Changes to a minibinder against the SCP domain-containing protein of Mesocestoides corti

The target is the SCP domain-containing protein from Mesocestoides corti.

Target sequence: MLKLLSLLILTWHVLAEVPTDEERKAILECHTSLREHVNPPASNMMLMNYSIEMENLAVTYFADCRPPRNREPFQGTFELLFHDLPEKSQYVQELCKVNGNDYDYEKDDCSRSCREYYHMVRATLTQVGCALKACPNRNDASNSTYTLVCIYKPG

Starting minibinder: DKLEEYLSEVKEIIERSKDGGEKLEQKRKLLEKLQAAAAVYREVKAAGDDEDALADAAVDLYELIEEASELMPFGEDGQDLQDVVFQELN

Modelled complex:
């Protein structure tokens, strides 16, 4: 009886690390909105779909709260990491805050941080999947936070 | 070599930065860590006799490059260079 309860708790915890169907829709909608409103506009922007295959890769990518030592399963993909999130319930909101405001296209100049924007709006992308991982804060190992991992294809 | 080009780009970003104080010091310390991790990676790769050490060195370098991408204002060319370096670490 006690072992069954432990198994159920562990199984529930694993399920809580992948997005719900509502969260999957929101993740995709944030990407689609960002990609439709890039400045300057892109005529060659591919349609992006949410991918369970990429989500499954995201579950394993950050298993040790570090990049994987064996990168072979991730060939042909790339990843974005959103570190040190204080609450798991806020990760979609944080993802959806990504915008192009720091990037000056004409000068090829970034005022602060542009990695997420640059990669989320790559015209060739067709697939995205994300997972959430509980990890220590990078600056304070006693503080437990969450890292959002999103895997994209093609890489 | 693309890793050296990347390290030179990081150094140039810091040199032309208008930041001061703690922000500038944070970036300089990150560059020092990047240079040290790059040196370890090259040494282990050149020795060619320890696959586990090479994988560990690659992960350490990967983490620092990812941290720099969050902290520093790379333009498109710098982002592309970073991605090339990531592919070479595979």

All structures and binding effects described here are computed, and none has been measured.

Round 1 makes the change E66D, and affinity for the target is predicted to increase. In the binder's third helix, Glu66 lies against target Leu81 and His83 and hydrogen-bonds to the histidine. Asp66 keeps that bond and trades the packing for a salt bridge with target Arg115, so the shorter side chain seems to place the same charge more usefully. This variant becomes the parent, the design that further changes are made on and compared with.

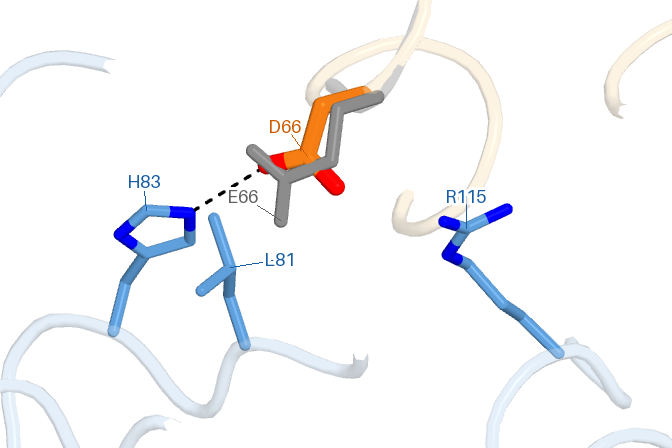
E66D with target Leu81, His83 and Arg115, showing the old side chain in gray, the new one in orange and target residues in blue. Only one of the repeated predictions is pictured each time, with dashes for its possible hydrogen bonds; the text counts only contacts that most of the models share.

Round 2 tries E76F, which ranks far below the parent for predicted binding. Glu76, in the binder's fourth helix, rests on target Tyr118 and has backbone hydrogen bonds with it and with target Asp108, despite sharing the aspartate's charge. Here Phe76 finds no steady partner, the binder shifts, and its Asp66 loses target His83. In these surroundings, relieving the repulsion apparently does not pay for the lost contacts.

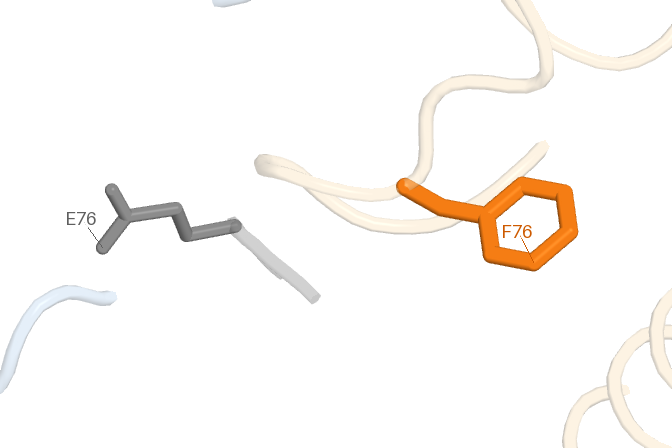
E76F, with the old binder laid onto the new pose and no target residue near enough to draw.

In round 3, P73L+G75I+E76H seems from the prediction to bind less strongly than the parent. In the binder's loop, Pro73 touches target Cys110 and Arg112, whereas Leu73 keeps only the cysteine. Ile75 gains packing against target Tyr118, but His76 gives up the glutamate's backbone hydrogen bonds and only grazes target Asp108. The losses may outweigh the gain, though no single change can be blamed.

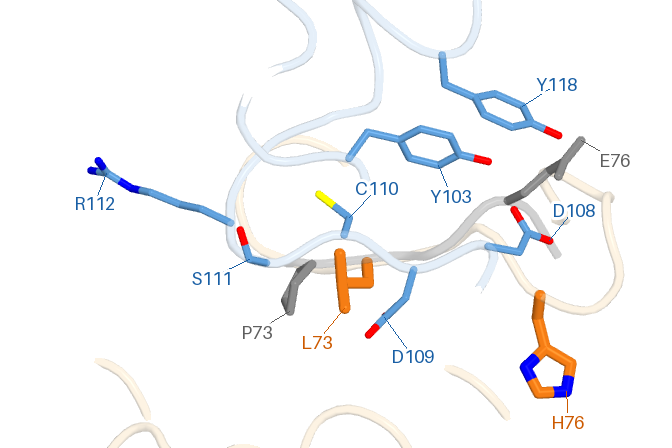
P73L and E76H, with target residues including Asp108, Cys110, Arg112 and Tyr118.

With D52Q+F74V+D83E in round 4, affinity is expected to fall sharply. Binder Asp52's salt bridge with target Arg69 becomes a neutral glutamine's hydrogen bond, and Glu83 fails to keep Asp83's bridge to target Arg122. Val74 loses the faint contacts of the phenylalanine, and the binder moves on the target. Giving up charge pairs on an arginine-rich surface is a plausible cause.

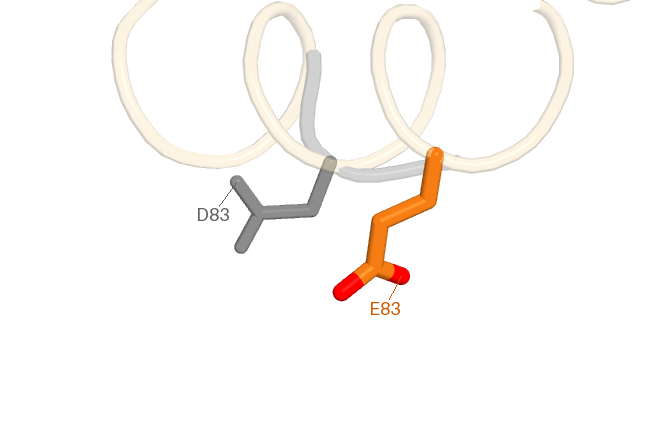
D83E, with the old binder superimposed on the new pose and no target residue within drawing range.

Benchmarked against the parent, round 5's A55E+M72W+Q79E ranks much lower for computed binding. Binder Glu55 forms a salt bridge with target Arg69 and Glu79 forms one with target Arg115, while Trp72 has no lasting contact. Elsewhere, binder Ser69 stops packing against target Arg115 and binder Asp83 loses target Arg122. These contacts do not readily explain so large a drop, and they warn against judging a design by its new salt bridges.

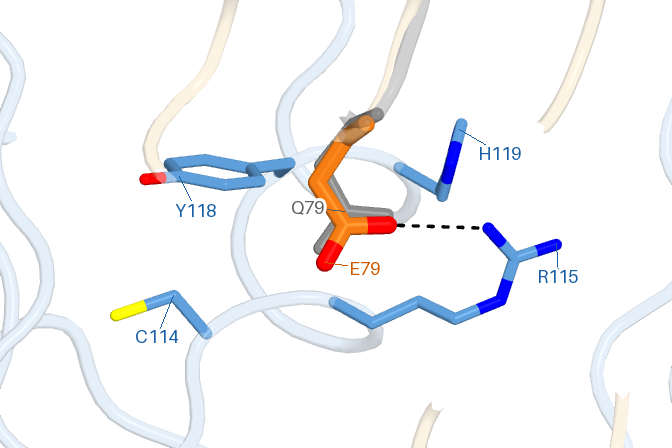
Q79E beside target Cys114, Arg115, Tyr118 and His119.

Round 6 brings D56A+V59S, which appears in the model to bind far less strongly than the parent. Binder Asp56 pairs with target Arg69, and binder Val59 sits against that arginine and target Pro67. Alanine removes the charge, serine replaces the packing with a hydrogen bond to the Pro67 backbone, and binder Asp52 loses its bridge to Arg69 too. The hold on this arginine probably depends on several side chains together.

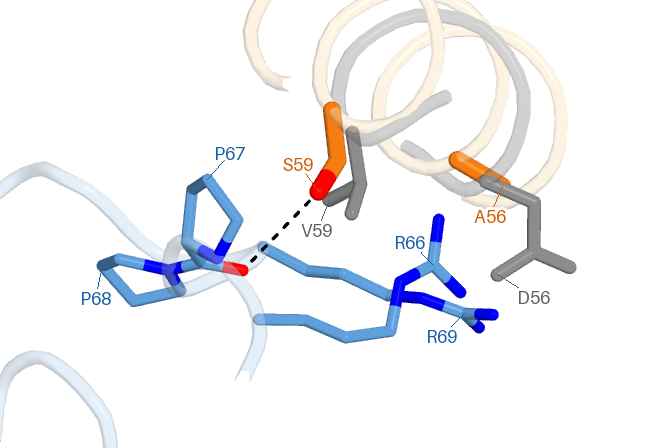
D56A and V59S next to target Arg66, Pro67, Pro68 and Arg69.

With M72F in round 7, predicted affinity stays about where it is. Met72, in the binder's loop, only brushes target Arg112 and Ser113, and Phe72 makes no steady contact, so there seems little to lose in this swap of hydrophobic residues. The change is not kept, and the parent still carries only E66D.

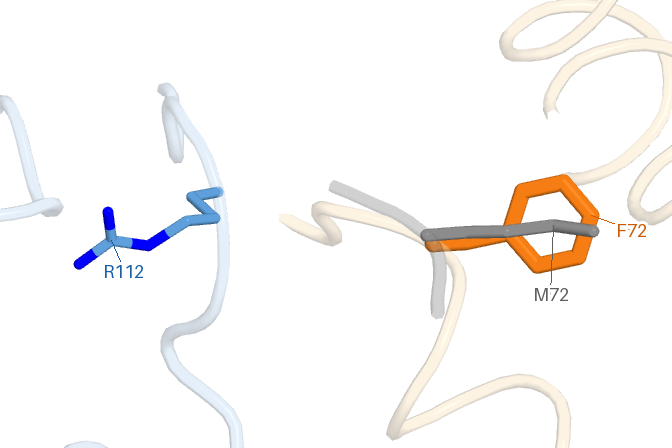
M72F near target Arg112.

Round 8's D66E+E76F ranks far lower than the parent for predicted binding. Returning to glutamate at binder position 66 keeps the hydrogen bond to target His83 but drops the bridge to target Arg115. Phe76 again finds no partner in a shifted pose. Since E76F alone does badly on this parent, the reversion's share is unclear.

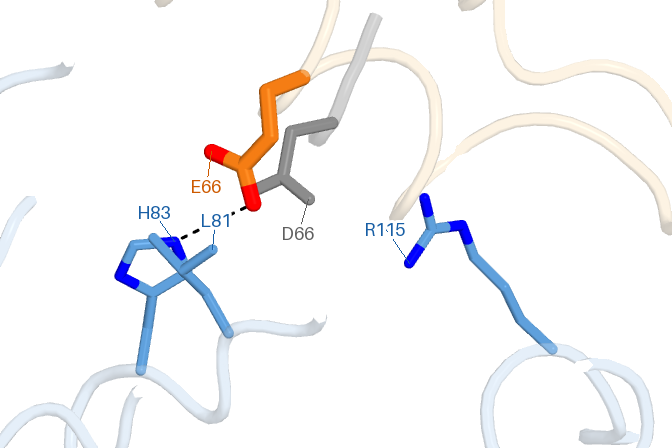
D66E with target Leu81, His83 and Arg115.

In round 9, P73D+N90L looks, as modelled, like a weaker binder than the parent. Asp73 hardly reaches target Cys110, where the proline rests on both Cys110 and Arg112. At the binder's C-terminus, Leu90 largely loses Asn90's contact with target Arg71. Looser packing at either site could account for the result.

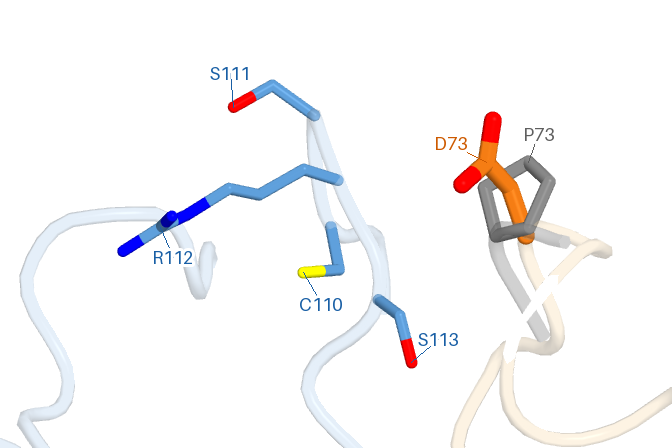
P73D alongside target Cys110, Ser111, Arg112 and Ser113.

Round 10 introduces D77P, and affinity is predicted to decrease greatly. Binder Asp77 sits near the like charge of target Asp108. Proline removes that repulsion but makes no steady contact, and neighbouring Glu76 loses its backbone hydrogen bond with Asp108. Binder Pro73 picks up backbone bonds to target Cys114 and Arg115, suggesting that the rigid new residue, which lacks an amide hydrogen, rearranges the junction of loop and helix.

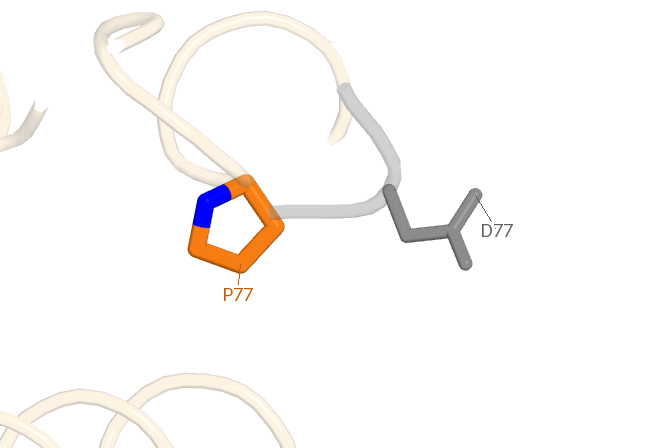
D77P, with the old binder overlaid on the new pose and no target residue close enough to show.

Set against the parent, D60N+E70W in round 11 ranks far lower for modelled binding. Asn60 reduces the binder's salt bridge with target Arg66 to a hydrogen bond. Trp70 lies on target Phe82 and Glu116, but gives up Glu70's bridge to target Arg138 and backbone hydrogen bond with target Ser113. The added bulk apparently cannot replace the charge pairs, although the two changes are not tested apart.

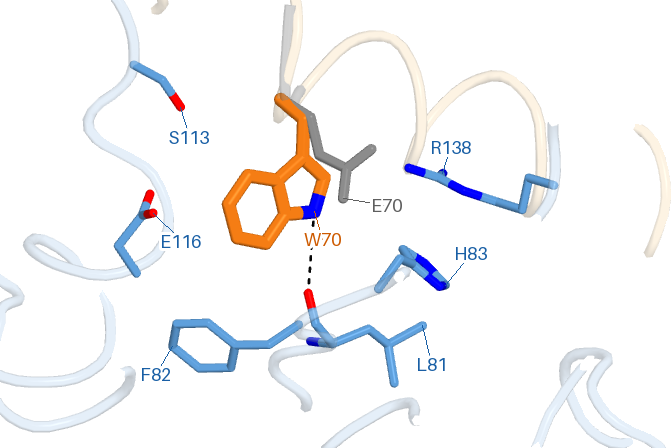
E70W among target Leu81, Phe82, His83, Ser113, Glu116 and Arg138.

Round 12's G75W is predicted to bind much less strongly than the parent. Gly75, in the binder's loop, lightly touches target Asp108, Cys110 and Tyr118. Trp75 holds on to none of them, and binder Glu76 loses its backbone hydrogen bonds to the target. The loop probably cannot fit so large a ring and stay seated.

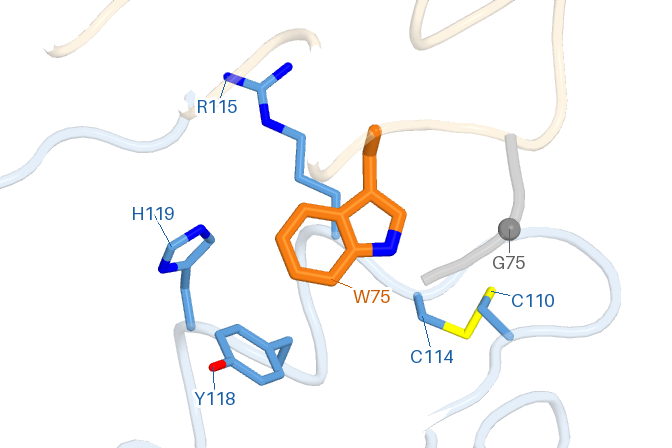
G75W, with the old binder laid onto the new pose, near target Cys110, Cys114, Arg115, Tyr118 and His119.

With E63R in round 13, computed affinity drops steeply. Binder Glu63 lies against target Arg66 and Pro67 and forms a salt bridge with the arginine. The variant cannot be placed reliably on the target, so its contacts are unknown, but a positive charge facing Arg66 would be expected to turn attraction into repulsion.

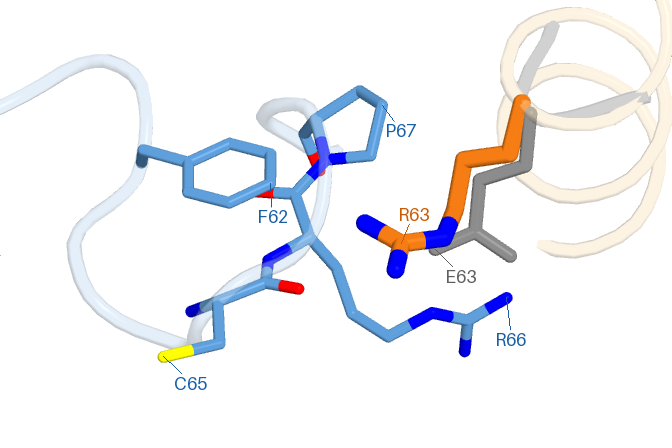
E63R, with the variant laid onto the parent's pose beside target Phe62, Cys65, Arg66 and Pro67.

Round 14 tries D56W, which ranks far beneath the parent for predicted binding. The change removes binder Asp56's salt bridge with target Arg69, and again no trustworthy pose emerges. Together with round 6, this suggests that the acid matters here, though tryptophan's size may add to the damage.

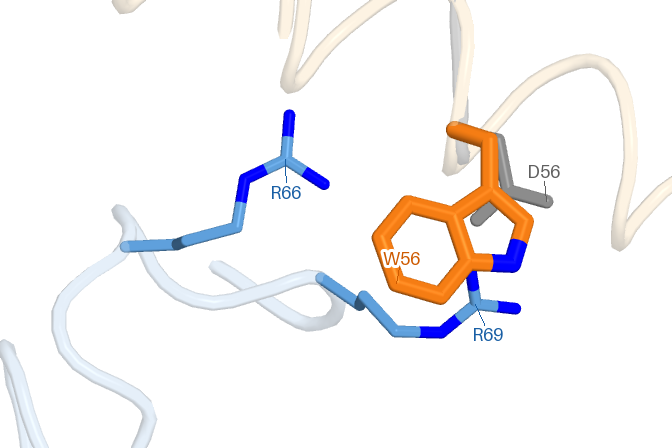
D56W, with the variant placed on the parent's pose near target Arg66 and Arg69.

In round 15, E76Y seems by the calculation to bind far more weakly than the parent. Tyr76 loses the glutamate's contacts with target Asp108 and Tyr118 and forms no stable new ones. The binder shifts and its Pro73 leaves target Cys110, much as in round 2. An aromatic residue at 76 apparently does not settle in with the neighbouring binder residues as they stand.

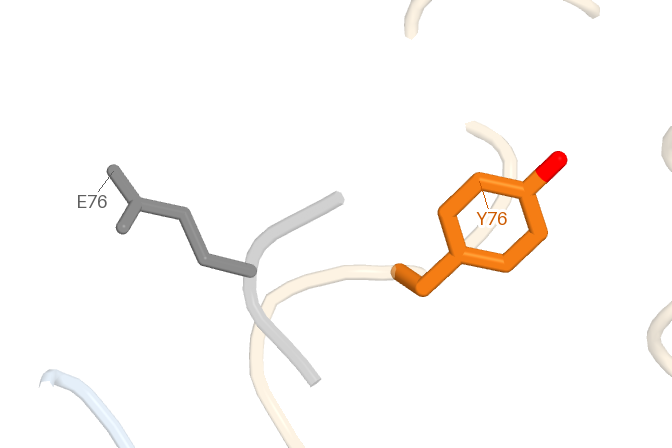
E76Y, with the old binder superimposed on the new pose and no target residue near enough to appear.

Round 16 makes S8A+Q79L, and affinity is expected to rise. Binder Gln79 lies against target Arg115 and Tyr118, and Leu79 extends that packing to target Cys114 and His119. Binder Asp80 also gains packing and a hydrogen bond with Tyr118. Position 8, in the binder's first helix, has no steady target contact before or after. A nonpolar side chain fitting among the target's rings is thus the likelier cause, though it is not isolated. Both changes join E66D in the new parent.

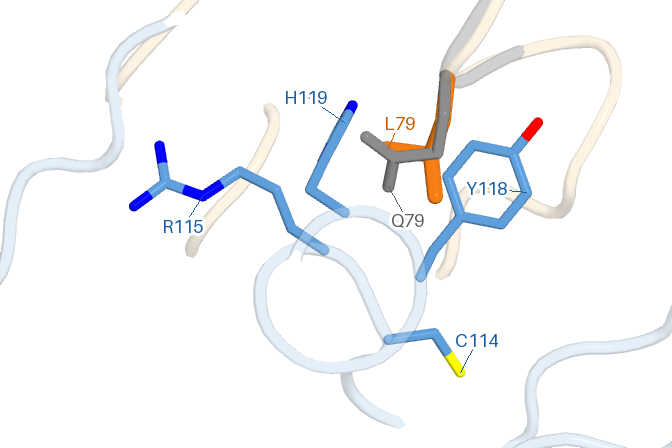
Q79L with target Cys114, Arg115, Tyr118 and His119.

Compared with that parent, round 17's P73S+E76F+D77S ranks higher for predicted binding, and all three changes are kept. Binder Ser73 preserves the packing against target Cys110 and Arg112 and adds a hydrogen bond to the Arg112 backbone. Ser77 replaces a repulsion from target Asp108 with hydrogen bonds. Phe76 keeps the backbone bond with Asp108 and now nestles among target Tyr103, Tyr117, Tyr118 and Val121, a patch well suited to an aromatic ring. The serines may let it reach a site it misses in rounds 2 and 8, but Leu79 and Ala8 are also new since then, so the credit belongs to the combination.

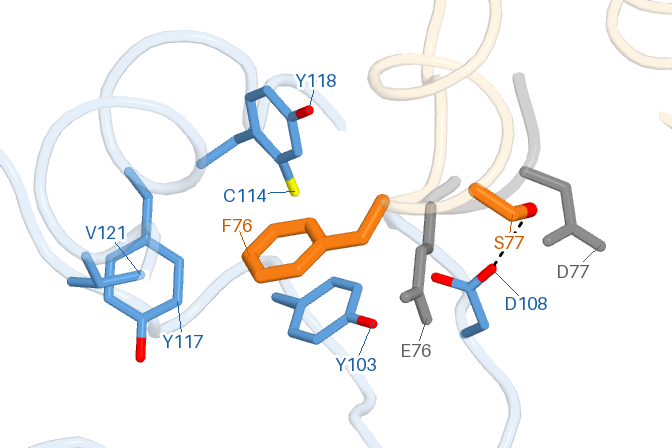
E76F and D77S with target Tyr103, Asp108, Cys114, Tyr117, Tyr118 and Val121.

The best design overall is the round 17 variant, S8A+E66D+P73S+E76F+D77S+Q79L, which ranks far above the start for predicted binding and has a confidently modelled interface.

Its sequence is: DKLEEYLAEVKEIIERSKDGGEKLEQKRKLLEKLQAAAAVYREVKAAGDDEDALADAAVDLYELIDEASELMSFGFSGLDLQDVVFQELN

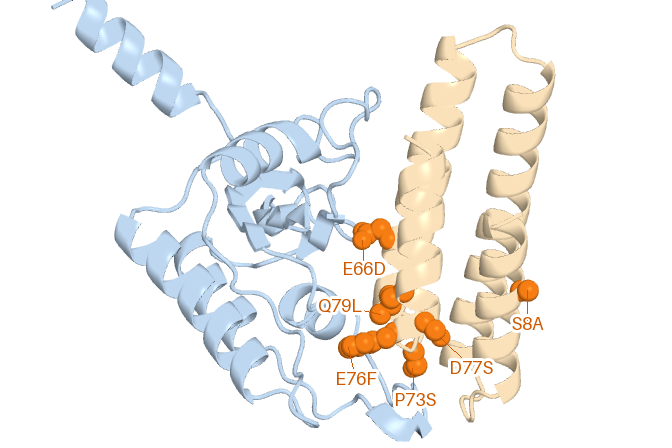
The whole final complex, with the target in pale blue, the binder in pale orange and side chains that differ from the start as orange spheres.

The predictions favor a binder whose third helix presents acids to the target's arginines: Asp52 and Asp56 to Arg69, Asp60 and Glu63 to Arg66, Asp66 to Arg115, and Glu70 to Arg115 and Arg138. At binder position 66, aspartate is preferred to glutamate. Between the acids, binder Ala55 and Val59 supply compact nonpolar packing against target Arg69, while binder Tyr62, never varied here, hydrogen-bonds to target Tyr61, Arg71 and Glu79.

Around target Tyr118, the preference turns hydrophobic. The favored binder has leucine at 79 and phenylalanine at 76, accompanied by small hydrogen-bonding serines at 73 and 77, which leaves neither 76 nor 77 presenting an acid to target Asp108. Further along, binder Asp80 bonds to Tyr118 and binder Asp83 pairs with target Arg122.

The predictions disfavor reversing the binder's charge at 63, tryptophan at 56 or 75, proline at 77, and combinations that neutralize the acids facing the arginines. They also disfavor an aromatic residue at 76 without accompanying changes nearby, so the loop and the start of the fourth helix are best designed as a unit.